The target is a WXG100 family type VII secretion protein from Actinoallomurus, or possibly one domain of it. Its binding site is a helical surface that mixes charged, polar and hydrophobic side chains.

Target sequence: MANVPAIDSIDANLPLISDAADYIRGVHNALVTEHDNLQQFLLKLKADWNSNASISYDDAQRNWDQAADQVYEVLRNLYVALGHVHNNYLMTDGALAKQWNG

Starting nanobody: QVQLVESGGGLVQAGGSLRLSCAASGSSLRLLSGGWYRQAPGKQRELVATINRDGNAQYADSVKGRFTISRDNAKNTVYLQMNSLKPEDTAVYYCRHLIQEDYLYGFYWGQGTQVTVSS

Predicted complex (target, then binder):
């Protein structure tokens, strides 16, 4: 069974937790940005899409928006969870908490 | 939490004008892009206009030349000037903005404002 990390392991884990949080934040922000860029790009194609596709543009956009929102929520939840883990290590180590910004 | 509040909707005769506003409130905000959607009775919600970070706008063909989207970054507000309104423009209008709150980006929706264009 997995053991609780020793105090020395807590100090080693903080940089890894911070790196993971930064990566997840970056991925999350990139995905929502590209979602926004794609919508702006495709808006001018709406009429052609509706004339030539078996699914309407608005239906496709709604389906994409629903699926994408689930991904963003998972990434947001992971980011928040890493912040809690980071703060818990700081409190266990006895240092003043470095507050999670974001 | 970020909140978006639309205003400026109402009843107007065909050929008239309305200006919609959508202000973002909350702490540590930056408006990244803005957008307006509308949902007419019995129809799916559709994207009408967008404005990106650089102020470049895109419009659905149905409103191009009649609607103008603009932004005021100091007030974190996006506007939709609607001119030459037609009965088919009747819908609930929703703003949707991409906003940075602290370190995270997110899409936020307003509650909607009714626009009714009488013939």
């Amino acid at each position: 069974m997995a053991n609780v990390p020793a105090i020395d392991s807590i100090d080693a884990n903080l940089p890894l937790i911070s790196d993971a949080a930064d990566y997840i934040r970056g991925v999350h922000n990139a995905l929502v940005t590209e979602h926004d860029n794609l919508q702006q790009f495709l808006l001018k194609l709406k009429a052609d899409w509706n004339s030539n596709a078996s699914i309407s543009y608005d239906d496709a956009q709604r389906n994409w928006d629903q699926a994408a929102d689930q991904v963003y929520e998972v990434l947001r939840n992971l980011y928040v969870a890493l912040g809690h883990v980071h703060n818990n290590y700081l409190m266990t180590d006895g240092a003043l908490a470095k507050q999670w910004n974001g | 939490q970020v909140q978006l509040v639309e205003s400026g909707g109402g009843l107007v005769q065909a050929g008239g004008s309305l200006r919609l506003s959508c202000a973002a409130s909350g702490s540590s905000l930056r408006l990244l892009s803005g957008g307006w959607y509308r949902q007419a009775p019995g129809k799916q919600r559709e994207l009408v206009a967008t404005i990106n970070r650089d102020g470049n706008a895109q419009y659905a063909d149905s409103v191009k030349g009649r609607f103008t989207i603009s932004r005021d970054n100091a007030k974190n507000t996006v506007y939709l000037q609607m001119n030459s309104l037609k009965p088919e423009d009747t819908a609930v209008y929703y703003c949707r903005h991409l906003i940075q709150e602290d370190y995270l980006y997110g899409f936020y929706w307003g509650q909607g404002t009714q626009v009714t264009v009488s013939s």

Numbering runs sequentially along each chain rather than by an antibody scheme. Substitutions are always in the nanobody, and the partners they touch belong to the target. All structures and binding effects described here are computed, not measured.

## Mutant 1: Positions 98, 102, 103 and 107

The substitutions are leucine 98 to tyrosine, aspartate 102 to glutamate, tyrosine 103 to asparagine and phenylalanine 107 to aspartate. In this loop, CDR3, Leu98 and Phe107 cover target Val32 and Asp36, Tyr103 touches Arg25 and Asn29, and Asp102 has no regular partner.

The mutant ranks far worse than the start and cannot be placed reliably. Replacing a ring with a carboxylate near target Asp36 may contribute.

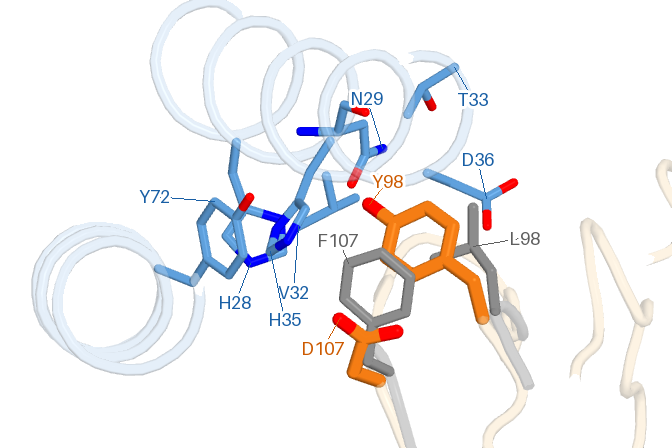
Tyr98 and Asp107 overlaid on the earlier pose near target Val32 and Asp36, with old side chains gray, new ones orange and target residues blue. The close-ups each come from a single predicted structure, whose polar contacts are dashed; only those that persist from model to model count as bonds in the text.

## Mutant 2: Positions 33, 98, 103 and 105

This mutant changes serine 33 to valine, leucine 98 to serine, tyrosine 103 to methionine and tyrosine 105 to serine. Ser33 hydrogen-bonds to target Asp36, which Leu98 also touches, and both tyrosine backbones bond to Asn29.

Predicted binding is worse, with no dependable pose. The lost hydroxyl at 33 and reduced CDR3 bulk are both possible causes.

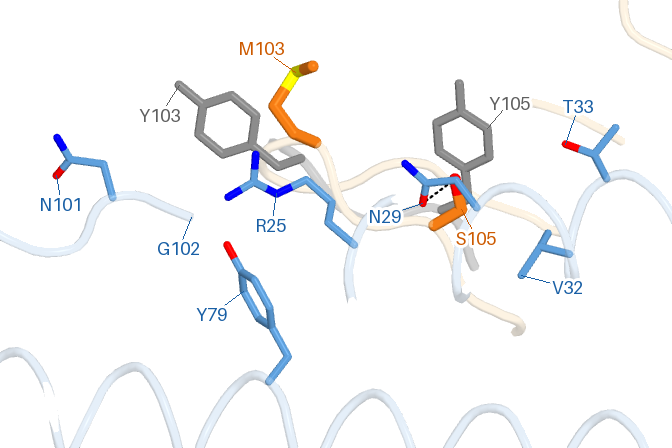
Ser105 and Met103 with target Arg25, Asn29 and Val32.

## Mutant 3: Position 104

The only substitution is leucine 104 to tryptophan. The leucine rests against target Arg25 and Tyr79.

This is a better predicted binder and becomes the running best. Trp104 keeps those partners, reaches His28 and Arg76, and hydrogen-bonds to the backbone of target Gly102. A broad indole probably suits this patch of rings and flat arginine groups.

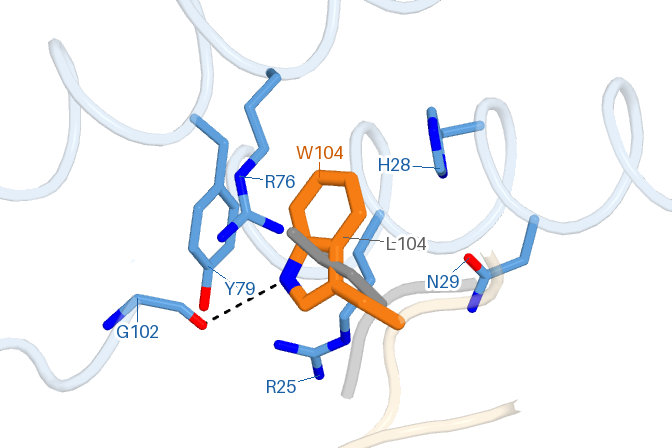
Trp104 among target Arg25, His28, Arg76, Tyr79 and Gly102.

## Mutant 4: Positions 57, 59, 103 and 104

Here the changes are alanine 57 to leucine, tyrosine 59 to arginine, tyrosine 103 to arginine and tryptophan 104 to isoleucine. Ala57 and Tyr59 graze target Gln40 and Leu43, respectively, while the other two lie against Arg25.

The mutant ranks far worse, and its placement is uncertain. Losing both rings beside Arg25 is a plausible cost.

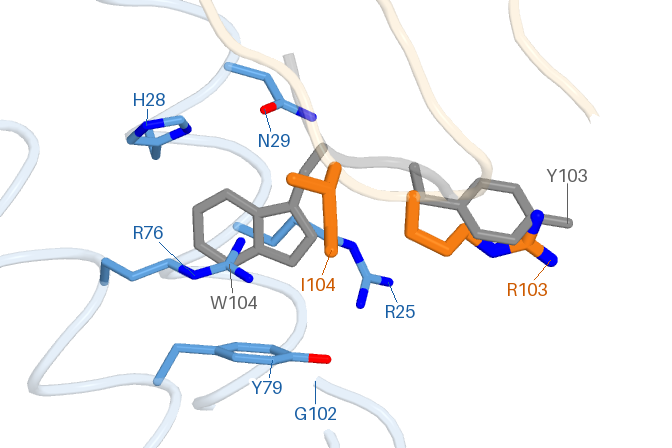
Ile104 and Arg103 overlaid on the earlier pose near target Arg25 and Tyr79.

## Mutant 5: Positions 96, 103, 105 and 107

Arginine 96 to histidine accompanies tyrosine 103 to phenylalanine, tyrosine 105 to phenylalanine and phenylalanine 107 to lysine. Arg96 bonds to target Gln39, the tyrosine backbones bond to Asn29, and Phe107 covers Val32, His35 and Asp36.

The set is predicted to be strongly deleterious. Both new phenylalanines keep the Asn29 bonds, but His96 has no steady partner, and Lys107 bonds to His35 while losing Asp36. This suggests, without proving, that positions 96 and 107 are responsible.

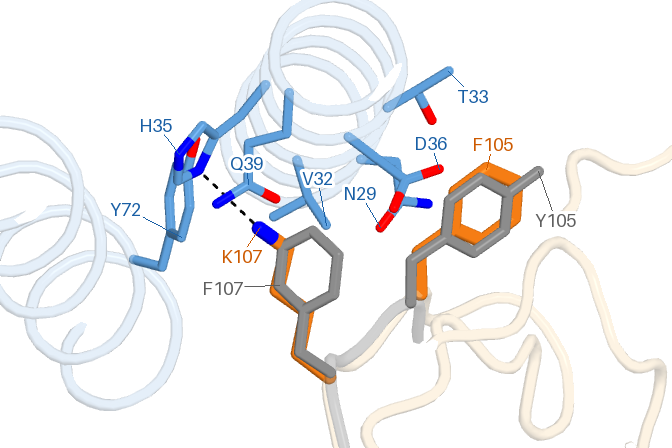
Lys107 and Phe105 with target Asn29, Val32, His35 and Asp36.

## Mutant 6: Positions 50, 57, 58 and 104

The substitutions are threonine 50 to tryptophan, alanine 57 to glutamine, glutamine 58 to leucine and tryptophan 104 to valine. The first three adjoin target Gln40, with Thr50 hydrogen-bonding to it, and Trp104 spans the patch around Tyr79.

A much poorer predicted binder results, without a trustworthy pose. Valine is probably too small for that patch, and Trp50 may crowd Gln40.

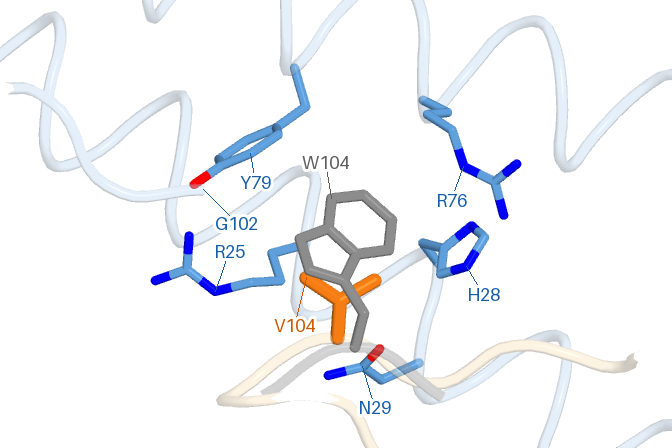
Val104 with target Arg25, His28, Arg76 and Tyr79.

## Mutant 7: Positions 57, 59, 96 and 107

This set combines alanine 57 to glycine, tyrosine 59 to isoleucine, arginine 96 to asparagine and phenylalanine 107 to asparagine. The first two are peripheral, Arg96 reaches target Gln39, and Phe107 sits over Val32.

It ranks far worse and finds no clear orientation. Short amides may supply neither arginine's reach nor phenylalanine's nonpolar surface.

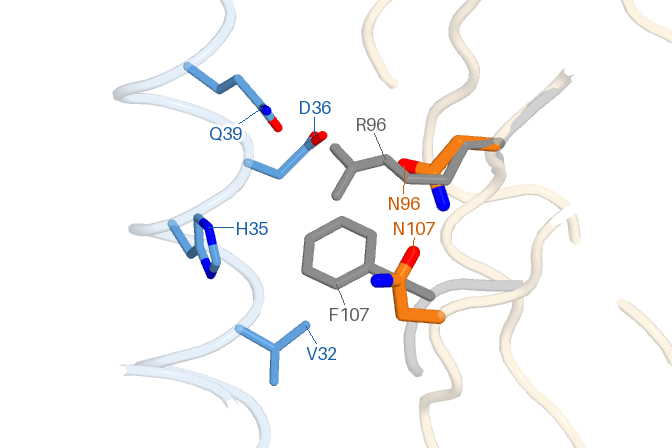
Asn107 and Asn96 overlaid on the earlier pose near target Val32, Asp36 and Gln39.

## Mutant 8: Position 103

Tyrosine 103 to aspartate is tested alone. The ring leans on target Arg25, and the backbone bonds to Asn29.

The mutant is predicted to bind far worse, with no reliable pose. Although aspartate could pair with Arg25, charge apparently cannot replace the ring's packing or its effect on loop shape.

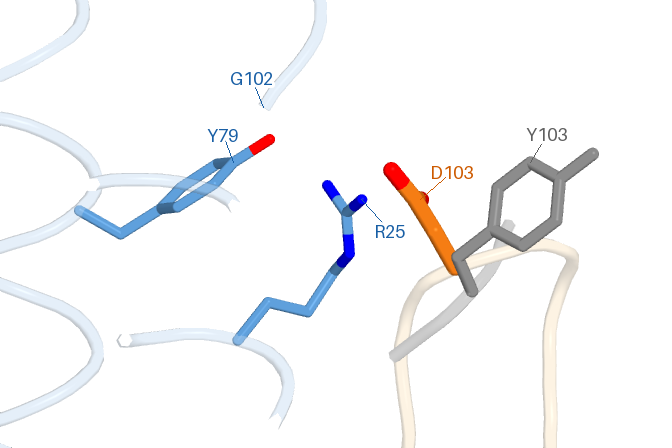
Asp103 overlaid on the earlier pose near target Arg25 and Tyr79.

## Mutant 9: Positions 33, 51, 103 and 105

The changes are serine 33 to leucine, isoleucine 51 to threonine, tyrosine 103 to arginine and tyrosine 105 to glutamine. The original residues meet target Asp36, Gln40 (faintly), Arg25 and Asn29, respectively.

The ranking is far worse, and the pose is unresolved. Leucine cannot replace serine's hydrogen bond, and Arg103 may repel target Arg25.

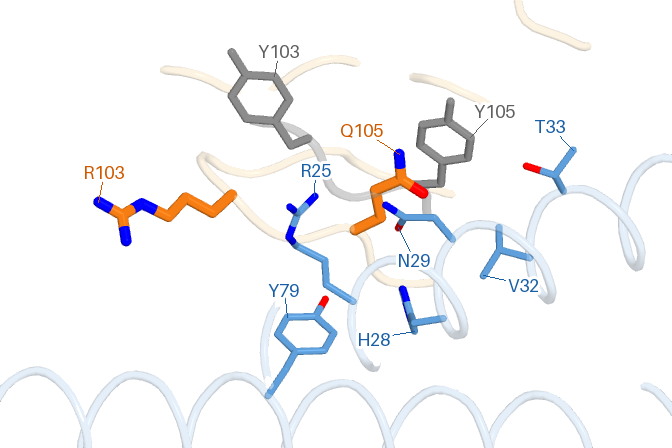
Gln105 and Arg103 with target Arg25, Asn29 and Val32.

## Mutant 10: Positions 57, 58, 104 and 105

Alanine 57 to glycine joins glutamine 58 to asparagine, tryptophan 104 to isoleucine and tyrosine 105 to asparagine. Ala57 and Gln58 border target Gln40, Trp104 covers the Tyr79 patch, and Tyr105 touches Asn29 and Val32.

This is a poorer predicted binder. Asn58 bonds to target Lys44 and Asn105 to Thr33, but Ile104 retains only Arg25. The new polar contacts may not repay the lost packing.

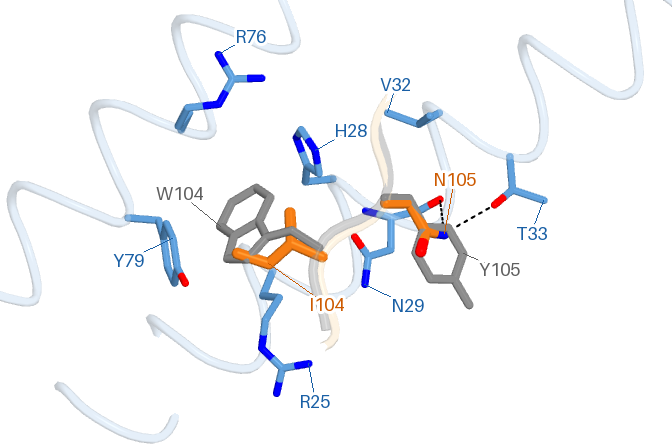
Asn105 and Ile104 with target Arg25, Asn29, Thr33 and Tyr79.

## Mutant 11: Position 33

Serine 33 to alanine removes just the hydroxyl of a CDR1 residue that hydrogen-bonds to target Asp36.

The substitution is predicted to be highly deleterious, leaving no credible pose. The hydroxyl probably anchors the nanobody to the carboxylate, consistent with the valine and leucine mutants.

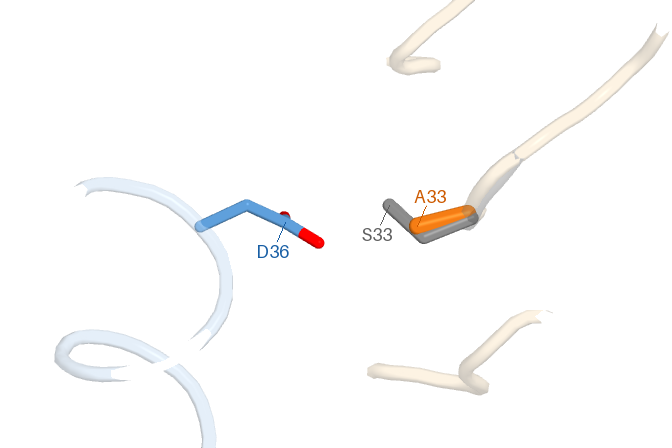
Ala33 overlaid on the earlier pose beside target Asp36.

## Mutant 12: Position 51

Isoleucine 51 to tryptophan alters a residue that only brushes target Gln40.

The mutant ranks far worse and cannot be positioned with confidence. So faint a contact does not explain this, though the large ring might distort CDR2.

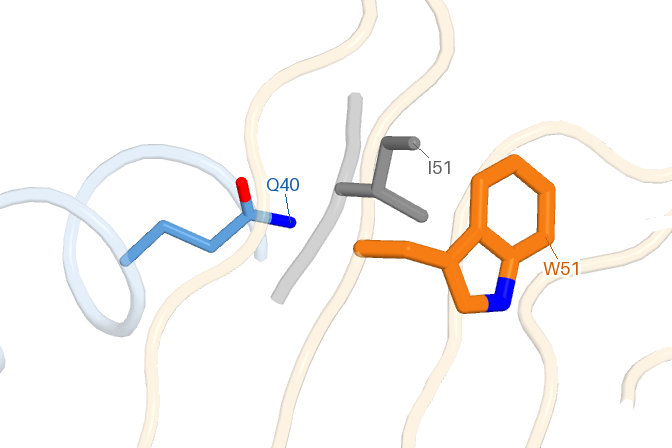
Trp51 with target Gln40.

## Mutant 13: Positions 56, 100, 104 and 105

The substitutions are asparagine 56 to glutamate, glutamine 100 to asparagine, tryptophan 104 to valine and tyrosine 105 to asparagine. Asn56 makes a backbone hydrogen bond with target Gln40, and Gln100 has no steady partner. Trp104 and Tyr105 cover the stretch from Arg25 to Val32.

The mutant is predicted to bind worse. Asn105 again bonds to Thr33, but Glu56 loses Gln40, Val104 keeps only Arg25, and nanobody Tyr103 slips off that arginine. Thinner CDR3 packing is a likely contributor.

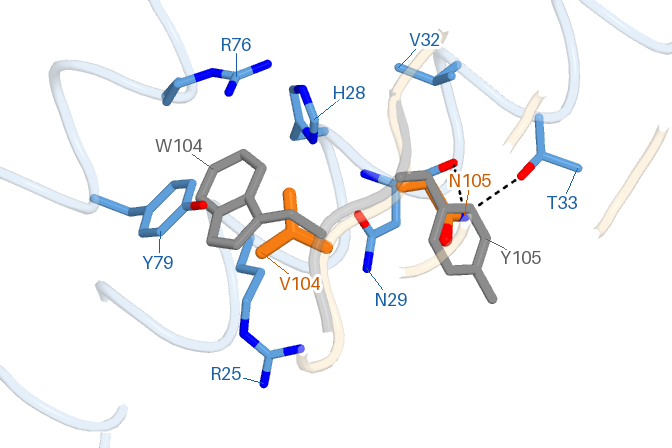
Asn105 and Val104 with target Arg25, Asn29, Thr33 and Tyr79.

## Mutant 14: Position 58

Glutamine 58 to asparagine, now on its own, shortens a side chain lying against target Gln40.

It ranks better and joins Trp104 in the running best. Asn58 only skims Gln40, Leu43 and Lys44, and nanobody Asn56 loses its bond to Gln40, so the contacts do not explain the gain. Mutant 10 evidently suffered from its other substitutions.

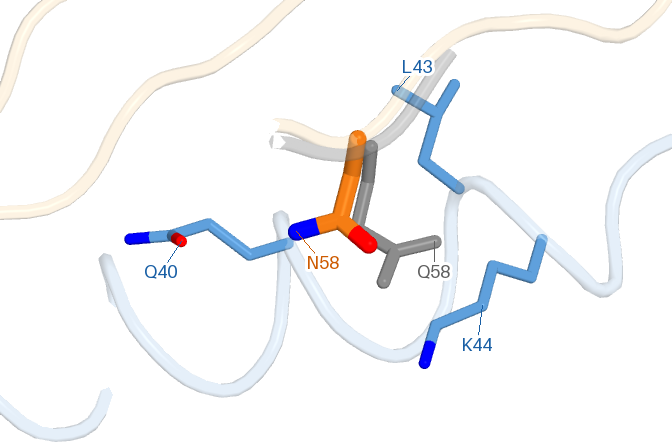
Asn58 with target Gln40, Leu43 and Lys44.

## Mutant 15: Positions 96, 103, 104 and 105

This mutant changes arginine 96 to asparagine, tyrosine 103 to leucine, tryptophan 104 to isoleucine and tyrosine 105 to threonine. Arg96 bonds to target Gln39, while the aromatic residues engage Arg25, Asn29 and their neighbors.

Predicted binding is far worse, with no settled pose. Stripping the rings from this stretch probably removes too much contact surface.

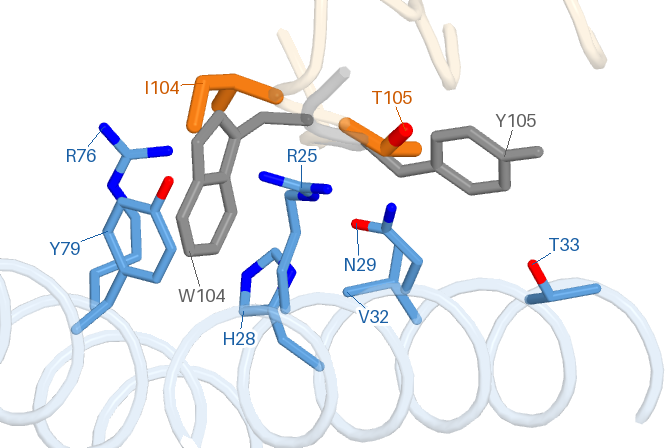
Ile104 and Thr105 overlaid on the earlier pose near target Arg25, Asn29 and Tyr79.

## Mutant 16: Positions 50, 98, 100 and 101

The changes are threonine 50 to leucine, leucine 98 to valine, glutamine 100 to asparagine and glutamate 101 to arginine. Thr50 touches target Gln40, Leu98 touches Val32 and Asp36, and the others lack steady partners.

The combination is predicted to be beneficial and becomes the running best. Leu50 spreads across Gln39, Gln40 and Leu43, Val98 keeps only Asp36, and Asn100 and Arg101 remain unengaged. In the framework, Tyr37 bonds to target Gln39 as Arg96 releases it, and the Leu47 backbone bonds to target Lys46 and Asp58. Broader hydrophobic packing at 50 may help, but no substitution is isolated.

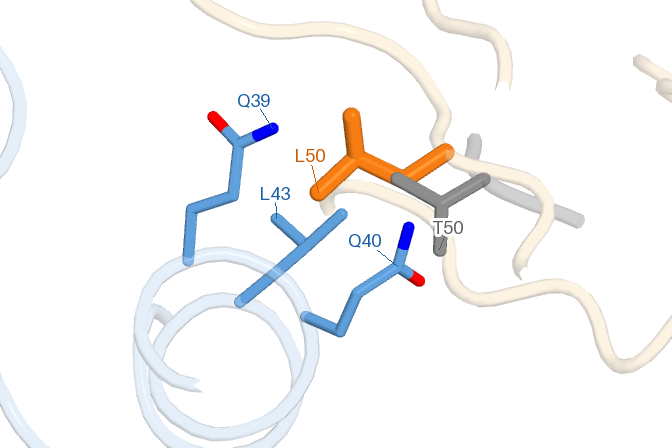
Leu50 with target Gln39, Gln40 and Leu43.

## What the predictions favor

Mutant 16 is the best design overall, carrying Leu50, Asn58, Val98, Asn100, Arg101 and Trp104. It ranks far better than the start, and its predicted interface is moderately confident.

Final nanobody: QVQLVESGGGLVQAGGSLRLSCAASGSSLRLLSGGWYRQAPGKQRELVALINRDGNANYADSVKGRFTISRDNAKNTVYLQMNSLKPEDTAVYYCRHVINRDYWYGFYWGQGTQVTVSS

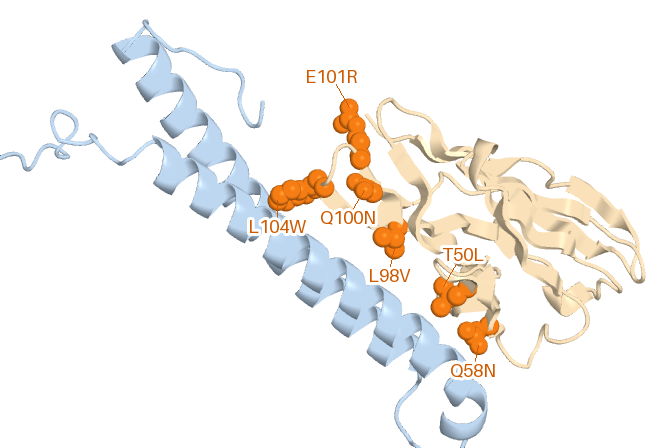
The final complex, with the target pale blue, the nanobody pale orange and side chains that differ from the start as orange spheres.

Single substitutions give the firmest guidance. The predictions favor tryptophan at nanobody position 104, against target Arg25, His28, Arg76 and Tyr79, along with serine at 33 for target Asp36, tyrosine over aspartate at 103, and asparagine over glutamine at 58.

Combined substitutions more tentatively support aromatic residues at 105 and 107 over target Val32, leucine at 50 beside target Leu43, and arginine at 96, which finally forms a salt bridge with target Asp65. They argue against smaller aliphatic residues at 104 and polar or charged ones at 107. Tryptophan at 51 and loss of the hydroxyl at 33 are also best avoided, as each alone is predicted to weaken binding greatly.